Side-chain swaps in a nanobody against a DUF5348 domain-containing protein

The target was a DUF5348 domain-containing protein from Bacillaceae, and the sequence used may represent a single domain of it. The site lay mostly on strands, with a few neighbouring loop residues.

Target sequence: MKHEWFPMSYHKEYGCWLLVKDDCGYPMHCGESFLLCIDGDRGVPCRLELGRQWYVVVGSEGVKLNLRTNEIYNIAI

Starting nanobody (VHH) sequence: QLQLVESGGGLVQAGGSMRLSCAASRNSGIARMGWHRQAPGKQRELVAKIVLQLITYADSVKGRFTISRDNTKNTVYLQMNSLKVEDTAVYYCAARYIGSKELYWGQGTQVTVSS

This is the structural model for those sequences.
Amino acid sequence: MKHEWFPMSYHKEYGCWLLVKDDCGYPMHCGESFLLCIDGDRGVPCRLELGRQWYVVVGSEGVKLNLRTNEIYNIAI
Amino acid sequence: QLQLVESGGGLVQAGGSMRLSCAASRNSGIARMGWHRQAPGKQRELVAKIVLQLITYADSVKGRFTISRDNTKNTVYLQMNSLKVEDTAVYYCAARYIGSKELYWGQGTQVTVSS
Repeated sequence: MKHEWFPMSYHKEYGCWLLVKDDCGYPMHCGESFLLCIDGDRGVPCRLELGRQWYVVVGSEGVKLNLRTNEIYNIAI
Repeated sequence: QLQLVESGGGLVQAGGSMRLSCAASRNSGIARMGWHRQAPGKQRELVAKIVLQLITYADSVKGRFTISRDNTKNTVYLQMNSLKVEDTAVYYCAARYIGSKELYWGQGTQVTVSS
């Protein structure tokens, strides 16, 4: 099956990541799981979290990957 | 209620430049801001929009118009260069809250491009 990828972009004043779908922004919350696009139609399972900065916890091994708030990520939910 | 106040419109000669501003009157939480325009006898059309960090332009204005947003002030700008008579229209600011599909509209500002 092909995934449907959406941009995830940071809103600085609101202090959260938004899923961008149909020109609308929907808040993403800590603990939410999704696929993070790595190449084409391939993604890694991860979970969004906030510590001192935003990061995702990737895979069953629980590797932390810091997110950059000025970068747009592609995700599948 | 969100109120949008456009400013900067007026009369300009073809080939000239003009900058529009749109300020939101209330708090943060705006996910999308943009500009639409309506020429006499035509339907309102998208000119440019920003959804967070994603920018889109209508084909007719690409390369001539630049949209930007000051997120700290909930203000969006439209820099219009190389203006043509066909750009004459009422320009409307439009915004959408986080989590909402509704667009909120300003009152509009007239831009008139003379030859």

Residues are numbered sequentially along each chain, without an antibody numbering scheme. In the starting model, the binder's CDR2 covered the target's hydrophobic Pro7, Leu18, Val20 and Ile72, and its Lys49 formed a salt bridge with target Asp23. CDR3 lay against target His11, Tyr14, Leu18 and the stretch from Asp23 to Pro27.

All structures and outcomes here were computed, so experiments might show something different. Each trial was built on, and compared with, the best design up to that point, called the template.

1. Leu103Gln, in CDR3, left the prediction essentially unchanged, and the starting design remained the template. The leucine had no consistent contact with the target, so there was probably little for a polar replacement to disturb. The variant could not be placed reliably on the target, however, which left that reading uncertain.

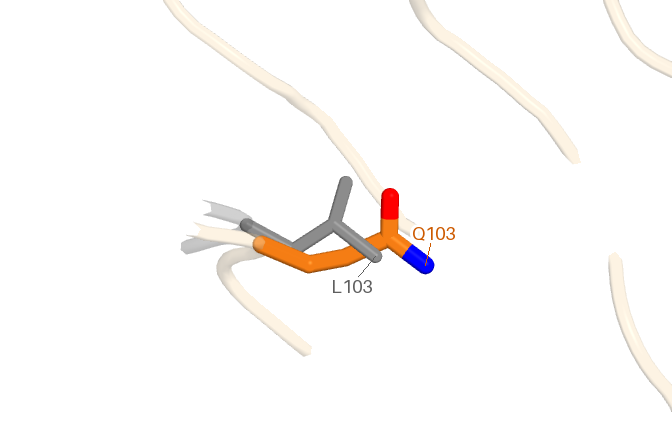
The binder's Leu103Gln swap, with the old side chain gray and the new one orange; target residues, blue in these close-ups, are too distant to appear here. These views use one predicted model apiece and draw its polar contacts as dashes; a bond that most other predictions lack is treated as absent in the text.

2. Arg32Tyr, in CDR1, produced a large predicted gain and entered the template. The arginine had only grazed target Asp23, whereas the tyrosine packed against it. Arginine beside aspartate looks attractive on paper, but opposite charges need suitable geometry to form a salt bridge. The flat, less flexible ring probably offered Asp23 a better surface to rest on, while binder Lys49 already supplied a positive partner.

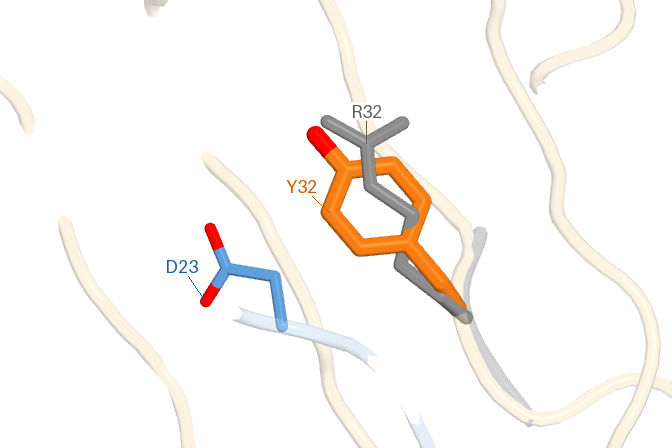
Arg32Tyr in the binder, shown with target Asp23.

3. With Gln53Val/Arg96Ile, the modelled interface improved, and both swaps were carried forward. In CDR2, Gln53 had hydrogen-bonded to target Ser9 and the backbones of Tyr10 and Thr69, and had touched Asn70 and Ile72. Valine simply packed against Ser9 and Ile72. In CDR3, Ile96 kept the arginine's contact with target Cys24 but gave up its hydrogen bond to the Asp23 backbone. Elsewhere, binder Leu52 traded target Ser9 for Val20, binder Leu54 left target Ile72, and binder Ile30 lost its backbone hydrogen bond to target His11. Compact hydrophobic side chains may have been cheaper to bury than the polar ones, although neither swap could be credited separately.

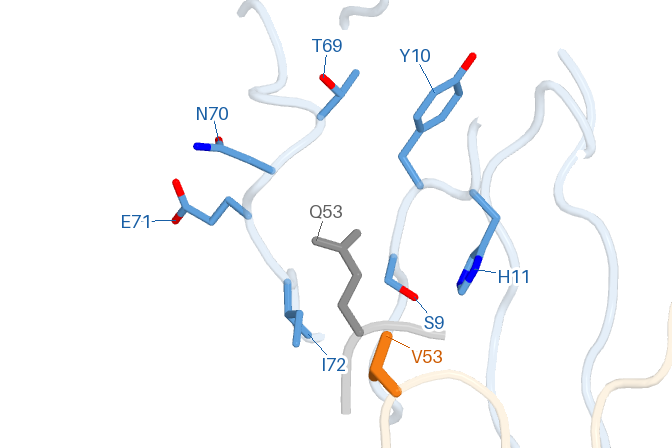
The Gln53Val swap amid target residues including Ser9, Tyr10, Thr69, Asn70 and Ile72.

4. Ala31Ser/Val51Pro came out far behind in the prediction and was discarded. In the template, Ala31 of CDR1 made only marginal contact with target Gly25, while Val51 of CDR2 sat against target Val20 and Asp23. The variant had no dependable binding pose. Proline removes a backbone NH and restricts the chain's shape, so it may have distorted CDR2, but the serine could also have contributed.

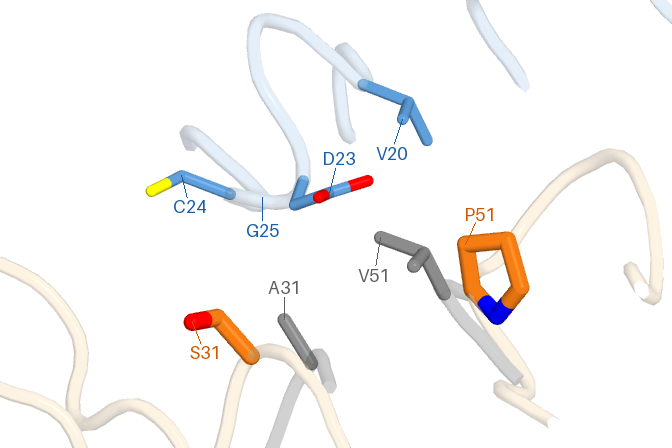
Ala31Ser/Val51Pro laid onto the template's pose, with target Val20, Asp23, Cys24 and Gly25.

5. The Ile98Leu variant was predicted to bind much worse, so isoleucine stayed. This CDR3 residue had rested on a hydrophobic patch formed by target Tyr14, Leu18 and Pro27, and with leucine the binder's placement became uncertain. The two side chains have the same size and similar hydrophobicity, but isoleucine branches right beside the backbone. The result suggested that this shape mattered, either for fitting the patch or for holding the loop.

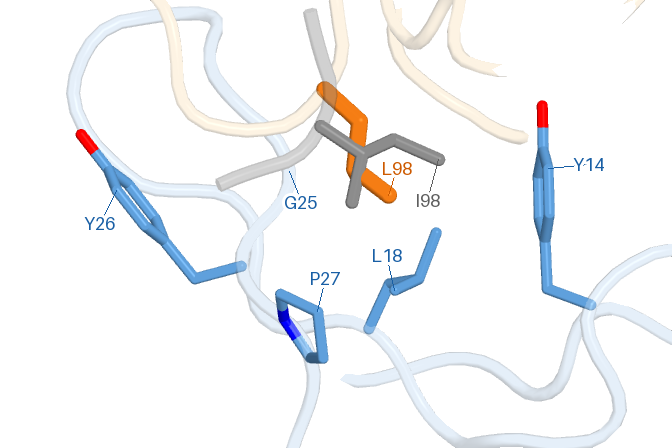
Ile98Leu beside target Tyr14, Leu18, Gly25, Tyr26 and Pro27.

6. For Ile30Phe/Leu52Asp, the predicted effect was strongly negative, and neither swap was kept. Binder position 30, in CDR1, just brushed target Tyr14 with either side chain. In CDR2, Leu52 had packed against target His11, Leu18 and Val20. Aspartate added hydrogen bonds to target Ser9 and His11 but lost Leu18, and binder Leu54 came off target Val20. Burying a charge beside hydrophobic residues plausibly cost more than the new bonds returned, though the phenylalanine's share was unknown.

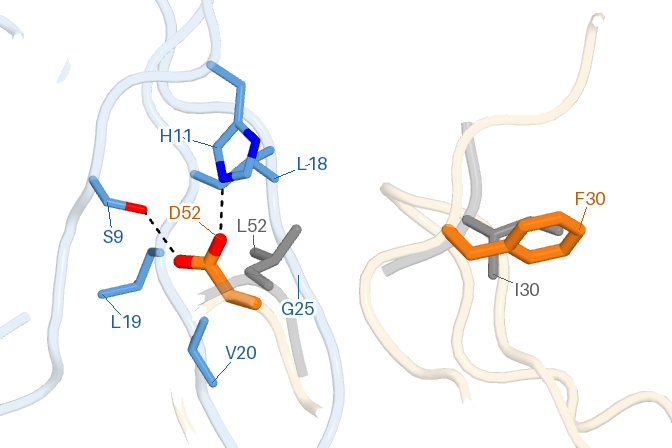
Ile30Phe/Leu52Asp with nearby target residues, among them Ser9, His11, Leu18 and Val20.

7. Gly99Ile caused a large predicted loss, leaving the template as it was. Gly99, in CDR3, had made a backbone-to-backbone hydrogen bond with Gly25 on a target strand. Such a bond requires the two main chains to approach closely, which glycine's small size and flexibility make easy. A branched side chain may have obstructed that approach, but the variant's pose was too uncertain to show it.

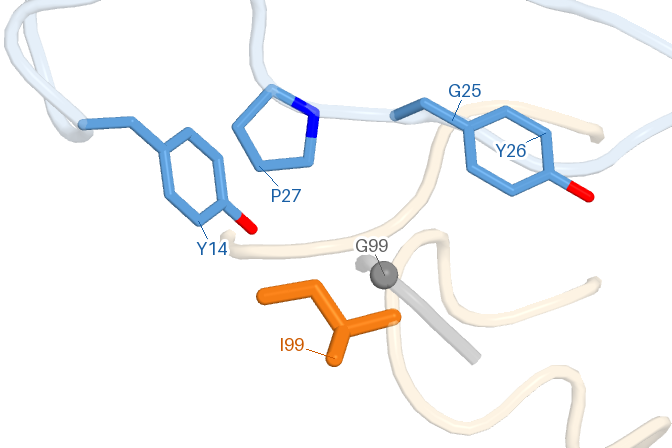
Gly99Ile and the target's Tyr14, Gly25, Tyr26 and Pro27.

8. After Val51Leu, the modelled interface deteriorated sharply, and valine was retained. Its contacts had been with target Val20 and Asp23, and no trustworthy arrangement emerged for the leucine variant. Since leucine preserves hydrophobicity while adding a carbon and moving the branch outward, the likely problem was fit. This spot appeared to suit a short side chain branched near the backbone.

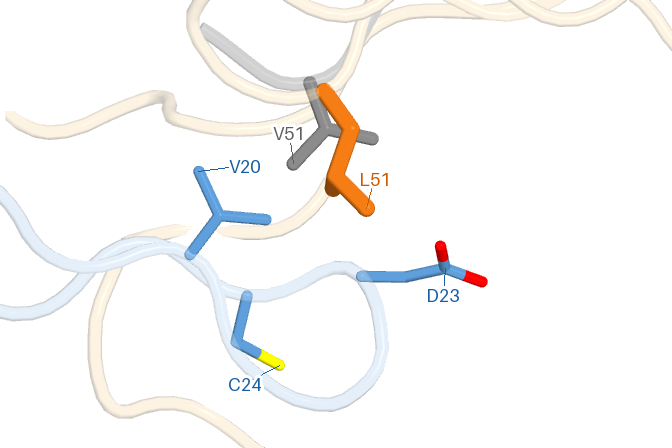
Val51Leu superimposed on the template's pose, next to target Val20, Asp23 and Cys24.

9. Leu52Val came out ahead in the prediction and became part of the template. Like leucine, valine touched target His11 and Leu18, but it exchanged Val20 for Ser9. Other contacts appeared as well: binder Leu54 with target Ile72, binder framework residue Asn71 with target Glu13, and binder Ile98 with target His11. A shorter side chain that remained nonpolar may have let the surrounding surface settle closer, without the burial cost of an aspartate.

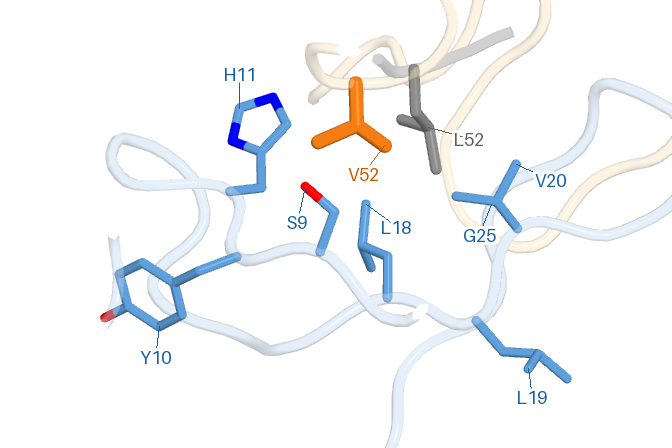
Leu52Val among target residues including Ser9, His11, Leu18 and Val20.

10. Gly29Ala, in CDR1, was neutral in the prediction and was not adopted. Glycine had made only glancing contact with target Tyr14, and alanine had no persistent partner on the target. The position seemed peripheral enough for an extra methyl group to matter little.

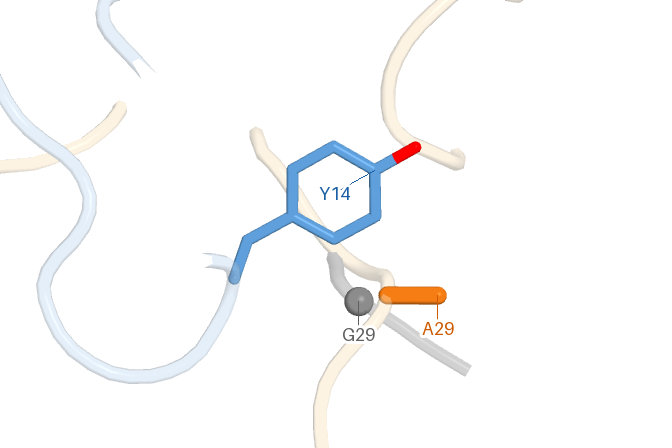
The binder's Gly29Ala swap, drawn with target Tyr14.

11. With Val51Lys, the nanobody was predicted to bind far worse, and the template stood. Valine's packing against target Val20 and Asp23 gave way to a poorly defined complex. Lysine might seem a natural partner for Asp23, but binder Lys49 already filled that role. As with leucine, the longer side chain probably did not fit, and its charge may have added a penalty near Val20.

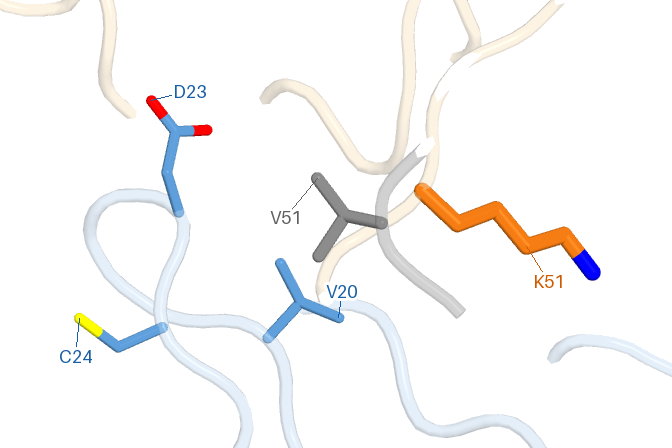
Val51Lys alongside target Val20, Asp23 and Cys24.

12. Val53Leu made no appreciable difference to the prediction, so valine remained. In this template Val53 touched target Ile72, and leucine kept that contact while also reaching target Asn70. The extra reach brought no evident benefit. Unlike binder position 51, this part of CDR2 apparently had room for either aliphatic side chain.

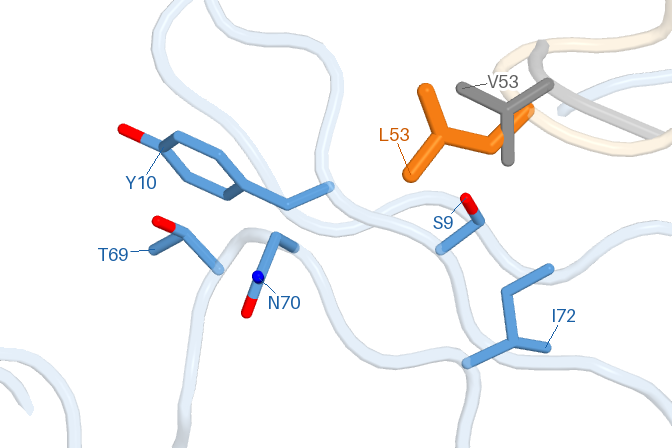
Val53Leu with the target's Ser9, Tyr10, Thr69, Asn70 and Ile72.

13. Ile96Met gave a predicted loss and was dropped. Methionine preserved the isoleucine's contact with target Cys24 and added one with Asp23, but binder Lys101 no longer lay against target Tyr26. A long, flexible side chain may have supported CDR3 less well than a compact, branched one. That would also fit the earlier replacement of arginine here, although that swap had not been tested alone.

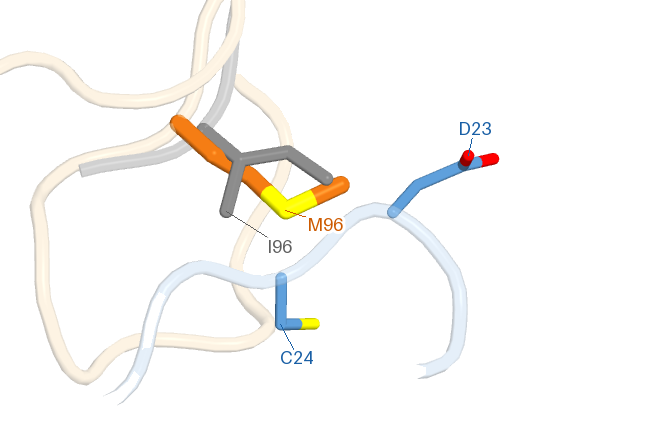
Ile96Met near target Asp23 and Cys24.

14. Val51His/Gly99His had a strongly negative predicted effect, and the template was unchanged. The pair altered both the binder residue resting on target Val20 and Asp23 and the one whose backbone bonded to target Gly25. The new contacts could not be read with confidence. Either ring could have crowded its surroundings, consistent with the earlier single swaps at these positions, but their effects could not be separated.

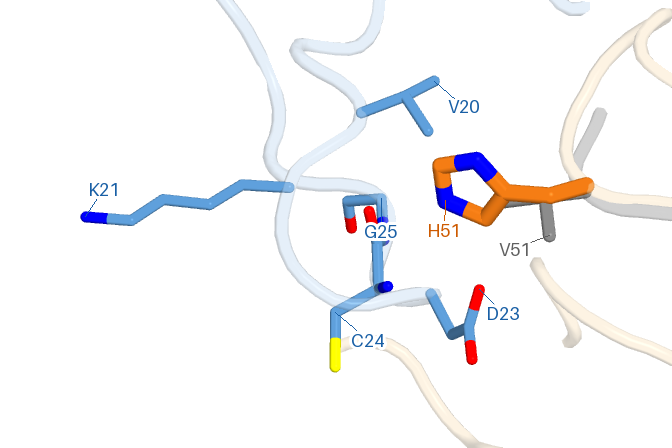
Val51His placed on the template's pose, with target Val20, Lys21, Asp23, Cys24 and Gly25.

15. Leu54Phe/Ile98Tyr fell far behind the template in the prediction and was set aside. Binder Leu54 had nestled against target Pro7, Val20 and Ile72, while binder Ile98 had met target His11, Tyr14, Leu18 and Pro27. The variant yielded no reliable pose. Aromatic rings may have been too bulky for these patches, but position 98 had already proved sensitive, so the result said little about phenylalanine at 54 by itself.

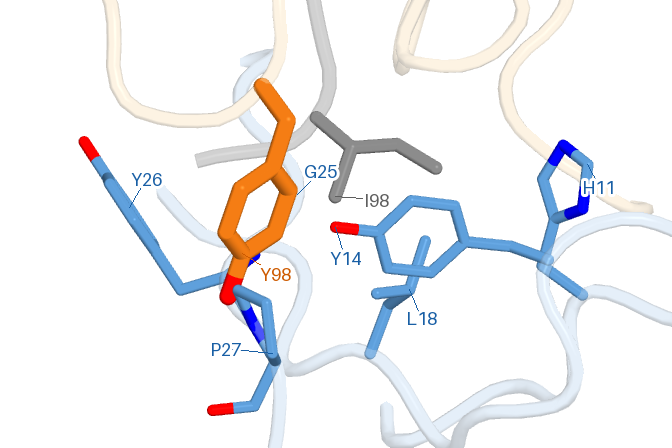
Ile98Tyr overlaid on the template's pose, with target residues including His11, Tyr14, Leu18 and Pro27.

16. Val51Tyr made the modelled interface deteriorate severely and was not kept. Once the valine against target Val20 and Asp23 was replaced, the binder again lacked a well-defined position. Tyrosine had helped beside the same aspartate from binder position 32, but position 51 probably offered no room for a ring.

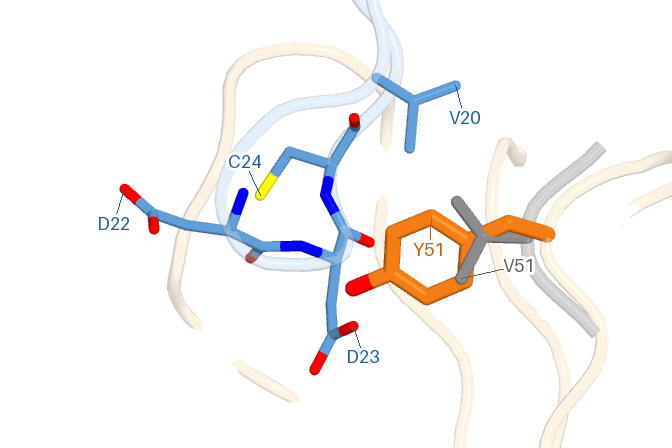
Val51Tyr laid onto the template's pose, beside target Val20, Asp22, Asp23 and Cys24.

The best design overall was the template from trial 9, carrying Arg32Tyr/Leu52Val/Gln53Val/Arg96Ile. It was predicted to bind far better than the starting nanobody, and its interface was modelled with confidence.

Final sequence: QLQLVESGGGLVQAGGSMRLSCAASRNSGIAYMGWHRQAPGKQRELVAKIVVVLITYADSVKGRFTISRDNTKNTVYLQMNSLKVEDTAVYYCAAIYIGSKELYWGQGTQVTVSS

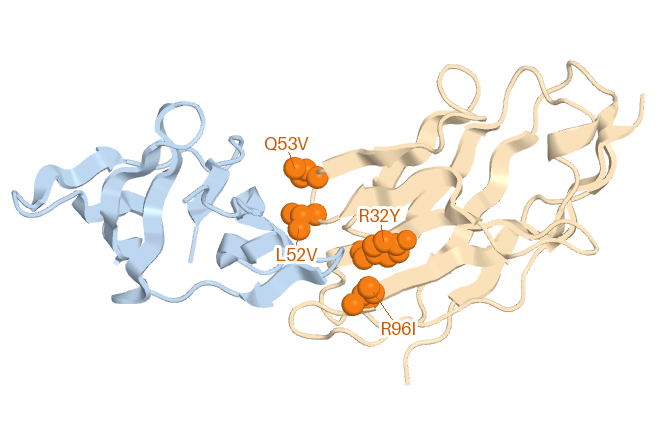
The whole final complex, with the target pale blue, the binder pale orange and the side chains that differ from the start as orange spheres.

Against this target, the predictions favored compact aliphatic side chains across CDR2. Binder Val51 lay on target Val20 and Asp23, Val52 on target Ser9, His11 and Leu18, and Leu54 on target Pro7, Val20 and Ile72. Position 53 accepted valine or leucine over target Ile72. In CDR3, they favored isoleucine at 96 against target Cys24, isoleucine at 98 on the patch around target Tyr14, Leu18 and Pro27, and glycine at 99 for the backbone bond to target Gly25.

Around that core, tyrosine at binder position 32, against target Asp23, gave the largest predicted gain. The final model also had binder Lys49 salt-bridged to target Asp23, binder Asn71 hydrogen-bonded to target Glu13, and binder Lys101 along target Cys24 and Tyr26, though these three positions were never varied.

The predictions argued most clearly against longer or bulkier residues at binder position 51, even a leucine at 98, and a bulky side chain at 99, with a smaller penalty for methionine at 96. Proline at 51 and aspartate at 52 were also suspect, but appeared only in paired swaps. Overall, they favored closely fitting nonpolar side chains and an unobstructed backbone contact over added bulk or additional side-chain hydrogen bonds.